# Mutating a nanobody against an AfsR/SARP family regulator

The nanobody covered a largely helical surface of its target, an AfsR/SARP family transcriptional regulator from Actinomycetes. Alanines and leucines offered nonpolar ground there, alongside an aspartate and several arginines. All structures and binding effects described here were predicted by computation, and none was measured in a laboratory.

Target sequence: MPEWSDNEWVLIEQEQYHQLRLYALEAMARRLTAAGRHGEAVAAALSAVRAEPLRESAHRVLIDAHLAAGNRAAAQRQYEQCRRILLDELGLEPSDTLRRLVPHPTTR

Starting nanobody: QVQLVESGGGLVRTGGSLRLSCAASGSTFRIYAMKWYRQAPGLQREWIATIYSDGITEYASSVEGRFTGSRENEETVYLYLNNLEPEDTAVYYCEVFYYGERGGYWGQGTQVTVSS

Co-folded model of the target and the binder:
Amino acid sequence: MPEWSDNEWVLIEQEQYHQLRLYALEAMARRLTAAGRHGEAVAAALSAVRAEPLRESAHRVLIDAHLAAGNRAAAQRQYEQCRRILLDELGLEPSDTLRRLVPHPTTR
Amino acid sequence: QVQLVESGGGLVRTGGSLRLSCAASGSTFRIYAMKWYRQAPGLQREWIATIYSDGITEYASSVEGRFTGSRENEETVYLYLNNLEPEDTAVYYCEVFYYGERGGYWGQGTQVTVSS
Repeated sequence: MPEWSDNEWVLIEQEQYHQLRLYALEAMARRLTAAGRHGEAVAAALSAVRAEPLRESAHRVLIDAHLAAGNRAAAQRQYEQCRRILLDELGLEPSDTLRRLVPHPTTR
Repeated sequence: QVQLVESGGGLVRTGGSLRLSCAASGSTFRIYAMKWYRQAPGLQREWIATIYSDGITEYASSVEGRFTGSRENEETVYLYLNNLEPEDTAVYYCEVFYYGERGGYWGQGTQVTVSS
């Protein structure tokens, strides 16, 4: 009982570190976008998306970086990727705040 | 074309509170972020807060816990200044960043004076 597995301790620390890294990548992407450093913003946001594809906020900062760079097509493609992943894995639609970032065809 | 108007400054005693507002107009582009800065006489302009279009806010450590930023609508933000101290005396400036535009636009500032 006093002996806890080092693996359990490591897994808990790894998850905390993972969340901190995601937070830092998203904060960095937001700051780089506001600084007009679009390539660096996209790279940071991509790292967050790849680390956690179900994290809507990671997709948000990537879409923002594309929009700030004037790359509307890339922003639209990223939104559709986020929507597909959320639907396929969780059965969820993206939030309204994310949806309003990009134009949508009049369908239903 | 772009106009930024800060308001809500004034004279207040130590421990008092103020609400500043920043309103942007004159652009067809959407706002990405609005930032607050302040400048005391003889000092450099200091970043104090950023309010992003999704409502996420960031603060300088010097004001965290005392100042709160919020977004009223797409073109207007507030900065609530609480527990004011004489060191908070400064002209407070707002800067707006638009999607698709390089650089920001500034207002003329609003004076905050905190007396002992």

Numbering runs sequentially along each chain and follows no antibody scheme. In the starting model, CDR1 reached from target Arg30 and Ala34 to Leu101, CDR2 faced target Arg30, Arg31 and Arg60, and CDR3 lay over target Ala34, Asp64 and Leu67. Every mutation was in the binder, and each candidate was made from and compared with the template, the best design up to that point.

## Tyr52Asp

Binder Tyr52, in CDR2, rested against target Arg30. With aspartate in its place, predicted binding was weaker, and the nanobody could not be placed reliably on the target. An acid beside an arginine looks attractive, but the ring's broad face probably served better than a short carboxylate.

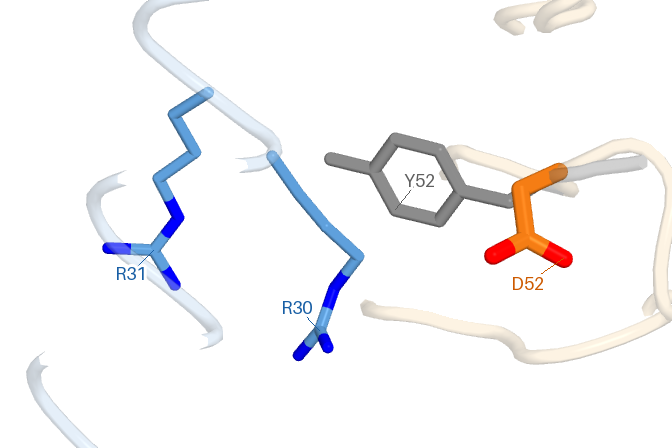
Tyr52Asp laid onto the template's pose, with the old side chain in gray, the new one in orange, and target Arg30 and Arg31 in blue. The close-ups each come from a single predicted structure, whose polar contacts are dashed; the text counts only contacts that most of the models share.

## Tyr99Phe

In CDR3, Tyr99 hydrogen-bonded to target Asp64 and lay against both Asp64 and Leu67. Removing its hydroxyl weakened predicted binding. No dependable pose emerged, but since phenylalanine keeps the ring, the missing bond to the aspartate was the likely cost.

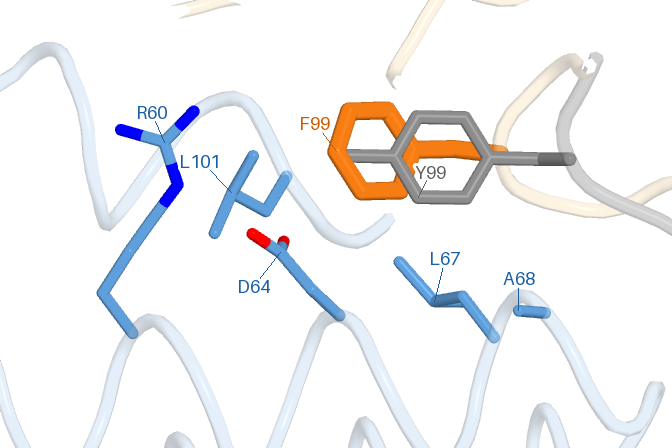
Tyr99Phe among target Arg60, Asp64, Leu67, Ala68 and Leu101.

## Tyr99Leu

This candidate put leucine where Tyr99 met target Asp64 and Leu67. Predicted binding came out weaker, with the binder's position uncertain. Leucine offers neither ring nor hydroxyl, so hydrophobic character alone seemed insufficient here.

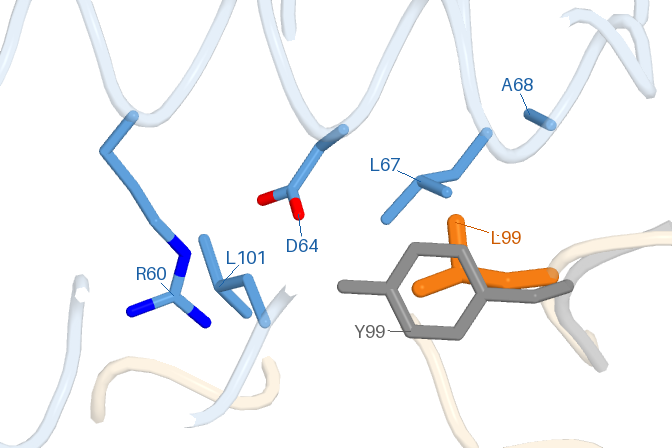
Tyr99Leu beside target Asp64, Leu67 and Ala68.

## Tyr32Trp + Phe97Leu

Tyr32 of CDR1 hydrogen-bonded to the backbone of target Arg30 and nestled against target Thr33, Ala34 and Asp64, while Phe97 of CDR3 also touched Ala34. The double mutation gave weaker predicted binding and no trustworthy complex. Tryptophan may have been too bulky, but the effects of the two changes could not be separated.

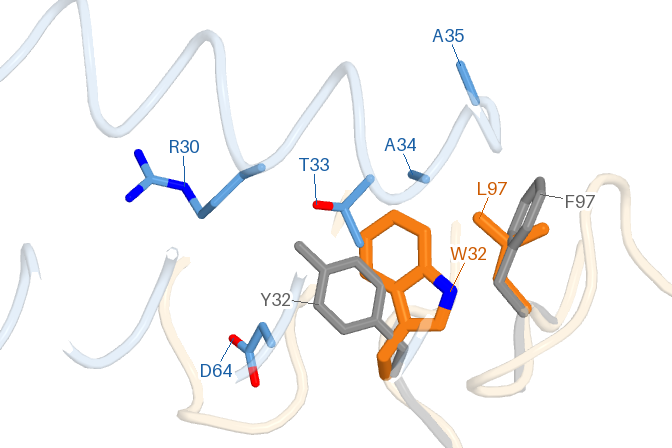
Tyr32Trp + Phe97Leu overlaid on the template's pose, near target Arg30, Thr33, Ala34 and Asp64.

## Tyr32His

Here Tyr32 alone, with its bond to the target Arg30 backbone, was exchanged for histidine. The model predicted weaker binding and left the new contacts unresolved. Histidine is aromatic and can form hydrogen bonds, but it probably lacked tyrosine's reach.

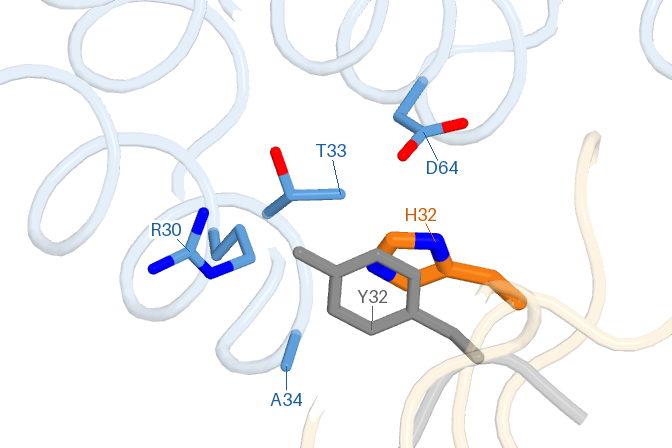
Tyr32His with target Arg30, Thr33, Ala34 and Asp64.

## Gly103Asn

Gly103 sat in CDR3 and made no lasting contact with the target. Asparagine made predicted binding stronger, and this candidate became the template.

Asn103 did not engage the target steadily either, and hydrogen bonds were lost from binder Arg30 to the target Arg100 backbone and from binder Ser53 to target Arg60. These changes did not explain the gain. One possibility is that replacing a flexible glycine steadied the loop.

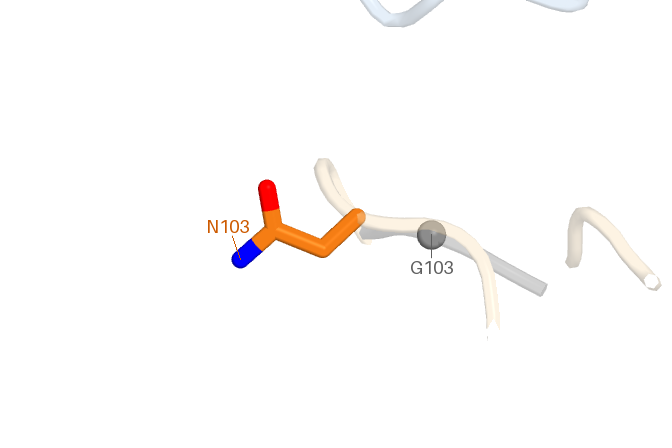
Gly103Asn, with no target residue near enough to be drawn.

## Tyr32Ser

In the new template, Tyr32 still bonded to the target Arg30 backbone and covered target Thr33, Ala34 and Asp64. Predicted binding was far weaker with serine, and no convincing pose was found. Serine keeps a hydroxyl, but presumably held it too far from the target and left the ring's space empty.

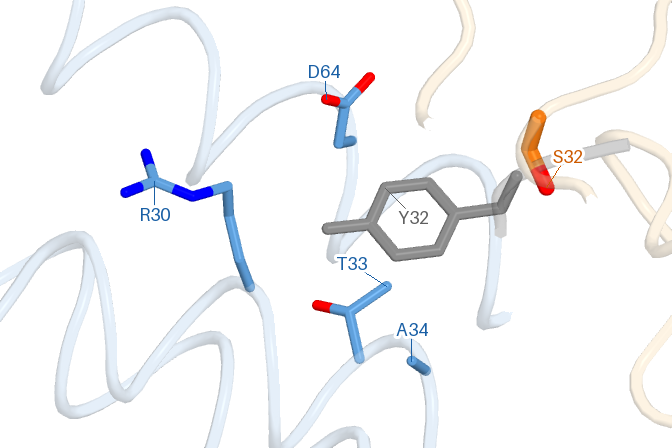
Tyr32Ser facing target Arg30, Thr33, Ala34 and Asp64.

## Ser53Asp

Ser53 of CDR2 only grazed target Arg60 in this template. Changing it to aspartate led to much weaker predicted binding. Without a reliable complex, there was no evidence of a new salt bridge. A further acid next to binder Asp54 may have disturbed the loop or been costly to strip of water.

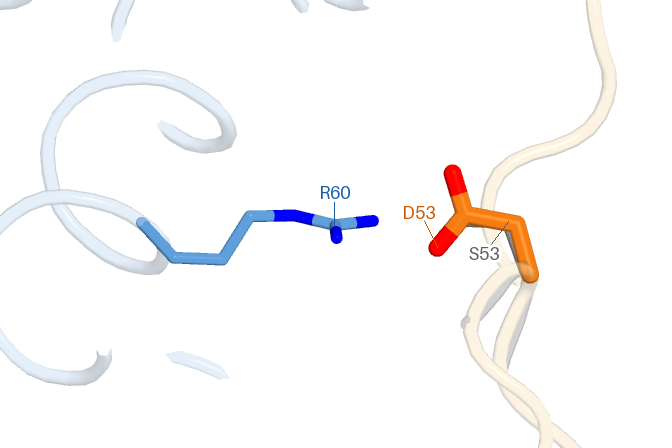
Ser53Asp superposed on the template's pose beside target Arg60.

## Tyr99Leu in the Gly103Asn background

Leucine was tried again at Tyr99, which now touched target Ala68 as well as Leu67 and its hydrogen-bond partner Asp64. This time predicted binding was far weaker, and the placement was again doubtful. The need for tyrosine's combination of packing and hydrogen bonding had apparently survived the nearby change in CDR3.

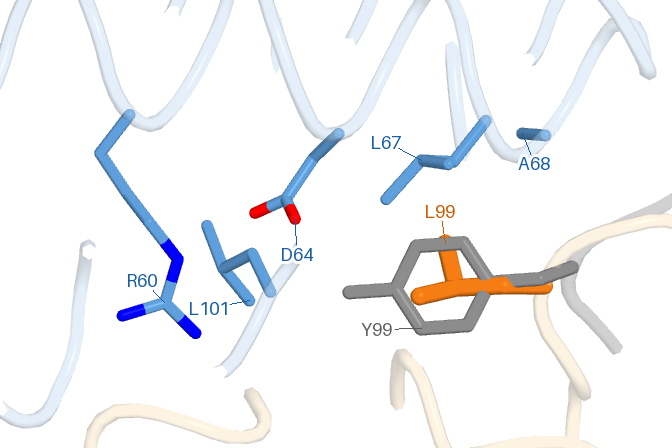
Tyr99Leu with target Arg60, Asp64, Leu67, Ala68 and Leu101.

## Gly100Ile

Binder Gly100, in CDR3, formed main-chain hydrogen bonds with the backbone of target Leu67 and Ala68. The isoleucine candidate was predicted to bind more weakly.

Ile100 kept no consistent contact with the target. Binder Ser53 regained its bond to target Arg60, but binder Glu58 lost a salt bridge to target Arg30, and binder Phe97 came away from target Ala34. A side chain branched so near the backbone may have distorted the loop and shifted the whole nanobody.

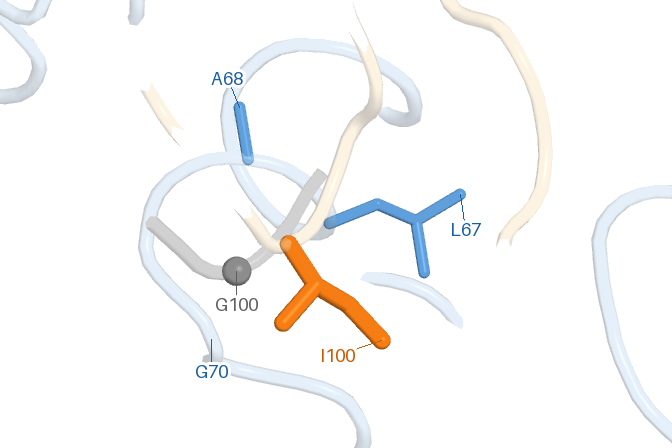
Gly100Ile next to target Leu67, Ala68 and Gly70.

## Tyr32Lys + Tyr99Phe

These mutations replaced Tyr32, bonded to the target Arg30 backbone, and Tyr99, bonded to target Asp64. Together they made predicted binding far weaker and left the complex poorly defined. Lysine could in principle pair with Asp64, but losing both hydroxyls and a ring probably outweighed any such attraction. The lysine's own share was unknown.

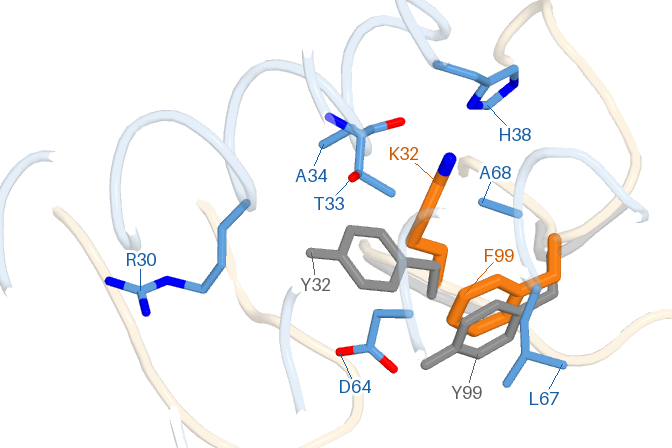
Tyr32Lys + Tyr99Phe laid onto the template's pose, among target Arg30, Ala34, His38, Asp64 and Leu67.

## Phe97Val

The ring of binder Phe97 lay on target Ala34 and Ala35. With valine, predicted binding became far stronger, and the mutation joined Gly103Asn in the template.

Val97 kept the contact with Ala34 and gave up Ala35, so the gain did not come from touching more residues. A compact hydrophobic group perhaps fitted the shallow alanine surface with less crowding, or valine's preference for an extended backbone supported the base of CDR3.

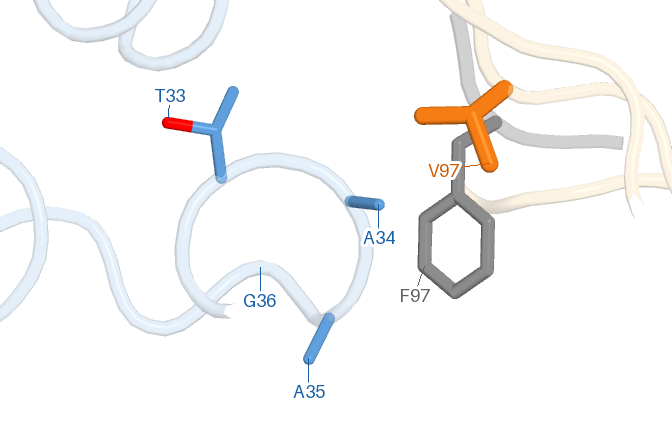
Phe97Val against target Thr33, Ala34, Ala35 and Gly36.

## Thr28Ser + Gly100Arg

Thr28 in CDR1 had no persistent partner on the target, while binder Gly100 bonded backbone to backbone with target Leu67. The pair strengthened predicted binding, and both mutations were carried forward.

Ser28 likewise made no regular contact, and binder Arg100 merely brushed target His38, Leu67 and Ala68. Its neighbour Glu101, however, gained a main-chain hydrogen bond to the backbone of target Ala68. Arginine, unlike isoleucine, is unbranched near the backbone and may have let the loop settle differently, although neither mutation was tested alone.

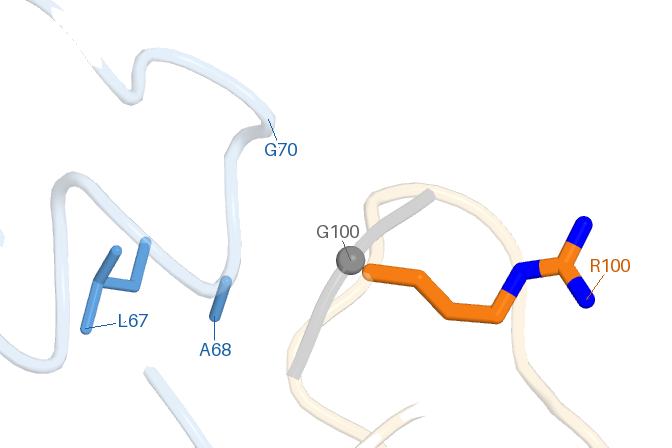
Gly100Arg near target Leu67, Ala68 and Gly70.

## Tyr32Asp

Binder Tyr32 had kept its bond to the target Arg30 backbone and its seat on target Thr33, Ala34 and Asp64. Far weaker predicted binding followed the change to aspartate, with no credible arrangement of the two proteins. The mutation removed the ring and probably brought a like charge near Asp64.

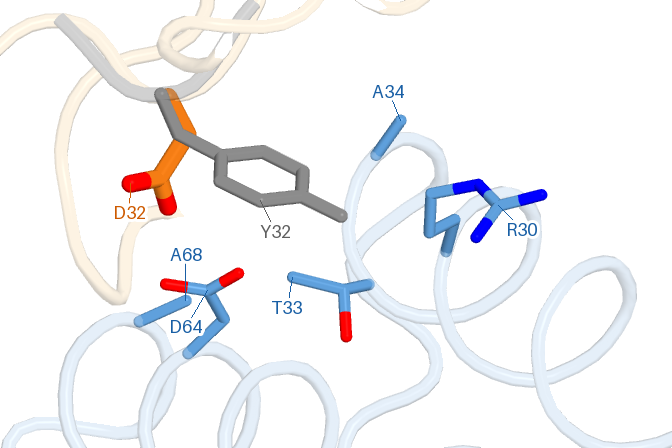
Tyr32Asp overlaid on the template's pose, with target Arg30, Thr33, Ala34, Asp64 and Ala68.

## Glu58Gln

Glu58 of CDR2 formed salt bridges with target Arg30 and Arg31 and also leaned on Arg31. Glutamine left predicted binding much weaker and the pose in doubt. Because the two side chains are nearly the same size, the negative charge was most likely what mattered.

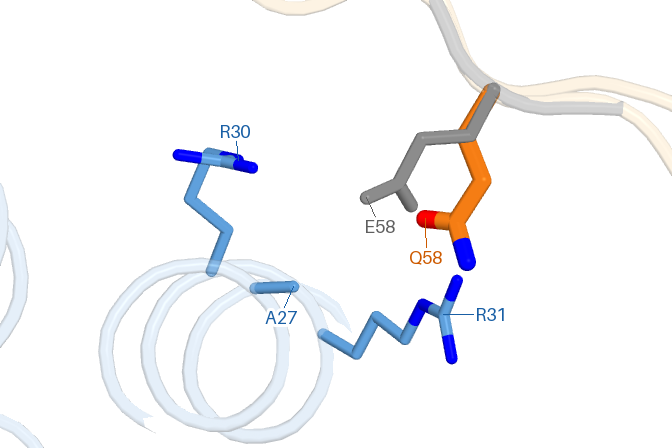
Glu58Gln set on the template's pose beside target Ala27, Arg30 and Arg31.

## Asp54Glu + Val97Arg

Binder Asp54 lay against target Arg60, and binder Val97 against target Ala34. This candidate's predicted binding was far weaker, and its contacts could not be read with confidence. A long, charged arginine seemed ill suited to the alanine patch, though lengthening the acid may also have contributed.

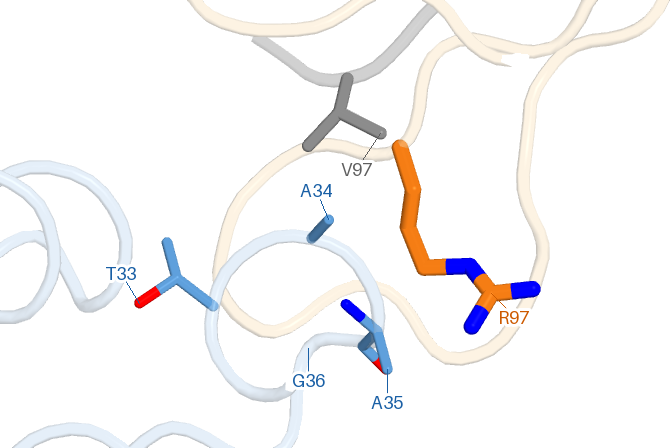
Val97Arg superposed on the template's pose, by target Thr33, Ala34, Ala35 and Gly36.

## Tyr32Glu

Glutamate took the place of Tyr32 amid target Arg30, Thr33, Ala34 and Asp64. Binding was predicted to be far weaker, and the model settled on no reliable pose. Although longer than aspartate, glutamate presumably had the same drawbacks, lacking a ring and repelling Asp64.

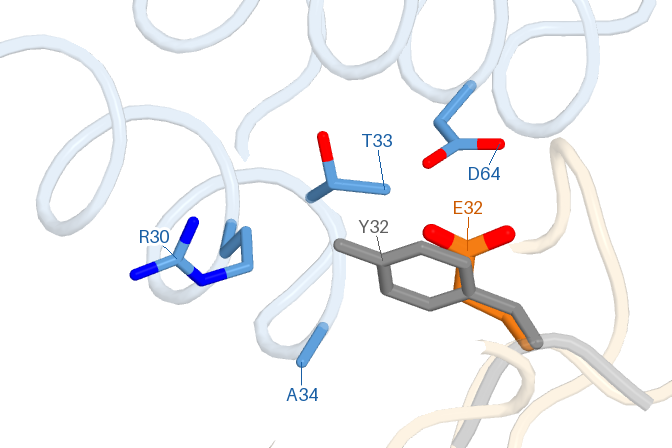
Tyr32Glu laid onto the template's pose, near target Arg30, Thr33, Ala34 and Asp64.

## Thr28Ser + Phe97Val + Gly100Arg + Gly103Asn

The best design overall carried these four mutations, and its predicted binding was far stronger than that of the starting nanobody.

Final nanobody: QVQLVESGGGLVRTGGSLRLSCAASGSSFRIYAMKWYRQAPGLQREWIATIYSDGITEYASSVEGRFTGSRENEETVYLYLNNLEPEDTAVYYCEVVYYRERNGYWGQGTQVTVSS

Its interface was modelled with confidence. In CDR1, binder Arg30 hydrogen-bonded to the backbone of target Arg100 and Leu101, and binder Tyr32 to that of target Arg30. In CDR2, Tyr52 and Ile56 lay against target Arg30, Ser53 and Asp54 engaged target Arg60, and Glu58 paired with target Arg30 and Arg31. In CDR3, Val97 covered target Ala34, Tyr99 held target Asp64 and Leu67, and the Glu101 backbone bonded to that of target Ala68.

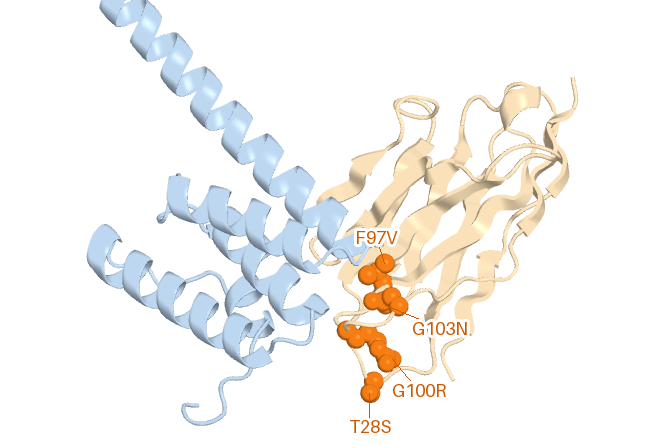
The whole final complex, with the target in pale blue, the binder in pale orange, and side chains that differ from the start as orange spheres.

## What this target wants from a binder

The predictions favored tyrosines at binder positions 32 and 99, each combining ring packing with a hydrogen bond, to the target Arg30 backbone and to target Asp64 respectively. Facing the target's arginines, they favored a negative charge at binder position 58, but preferred tyrosine at 52 and serine at 53 to aspartate. Over target Ala34, they favored a compact hydrophobic side chain, valine, at binder position 97.

Further along CDR3, the models favored asparagine over glycine at 103 and a loop able to make backbone hydrogen bonds near target Leu67 and Ala68, with arginine at 100 accepted alongside Thr28Ser. They argued against isoleucine at binder position 100, against neutralizing Glu58 or replacing Tyr32 or Tyr99, and against adding an acid simply because a target arginine is close.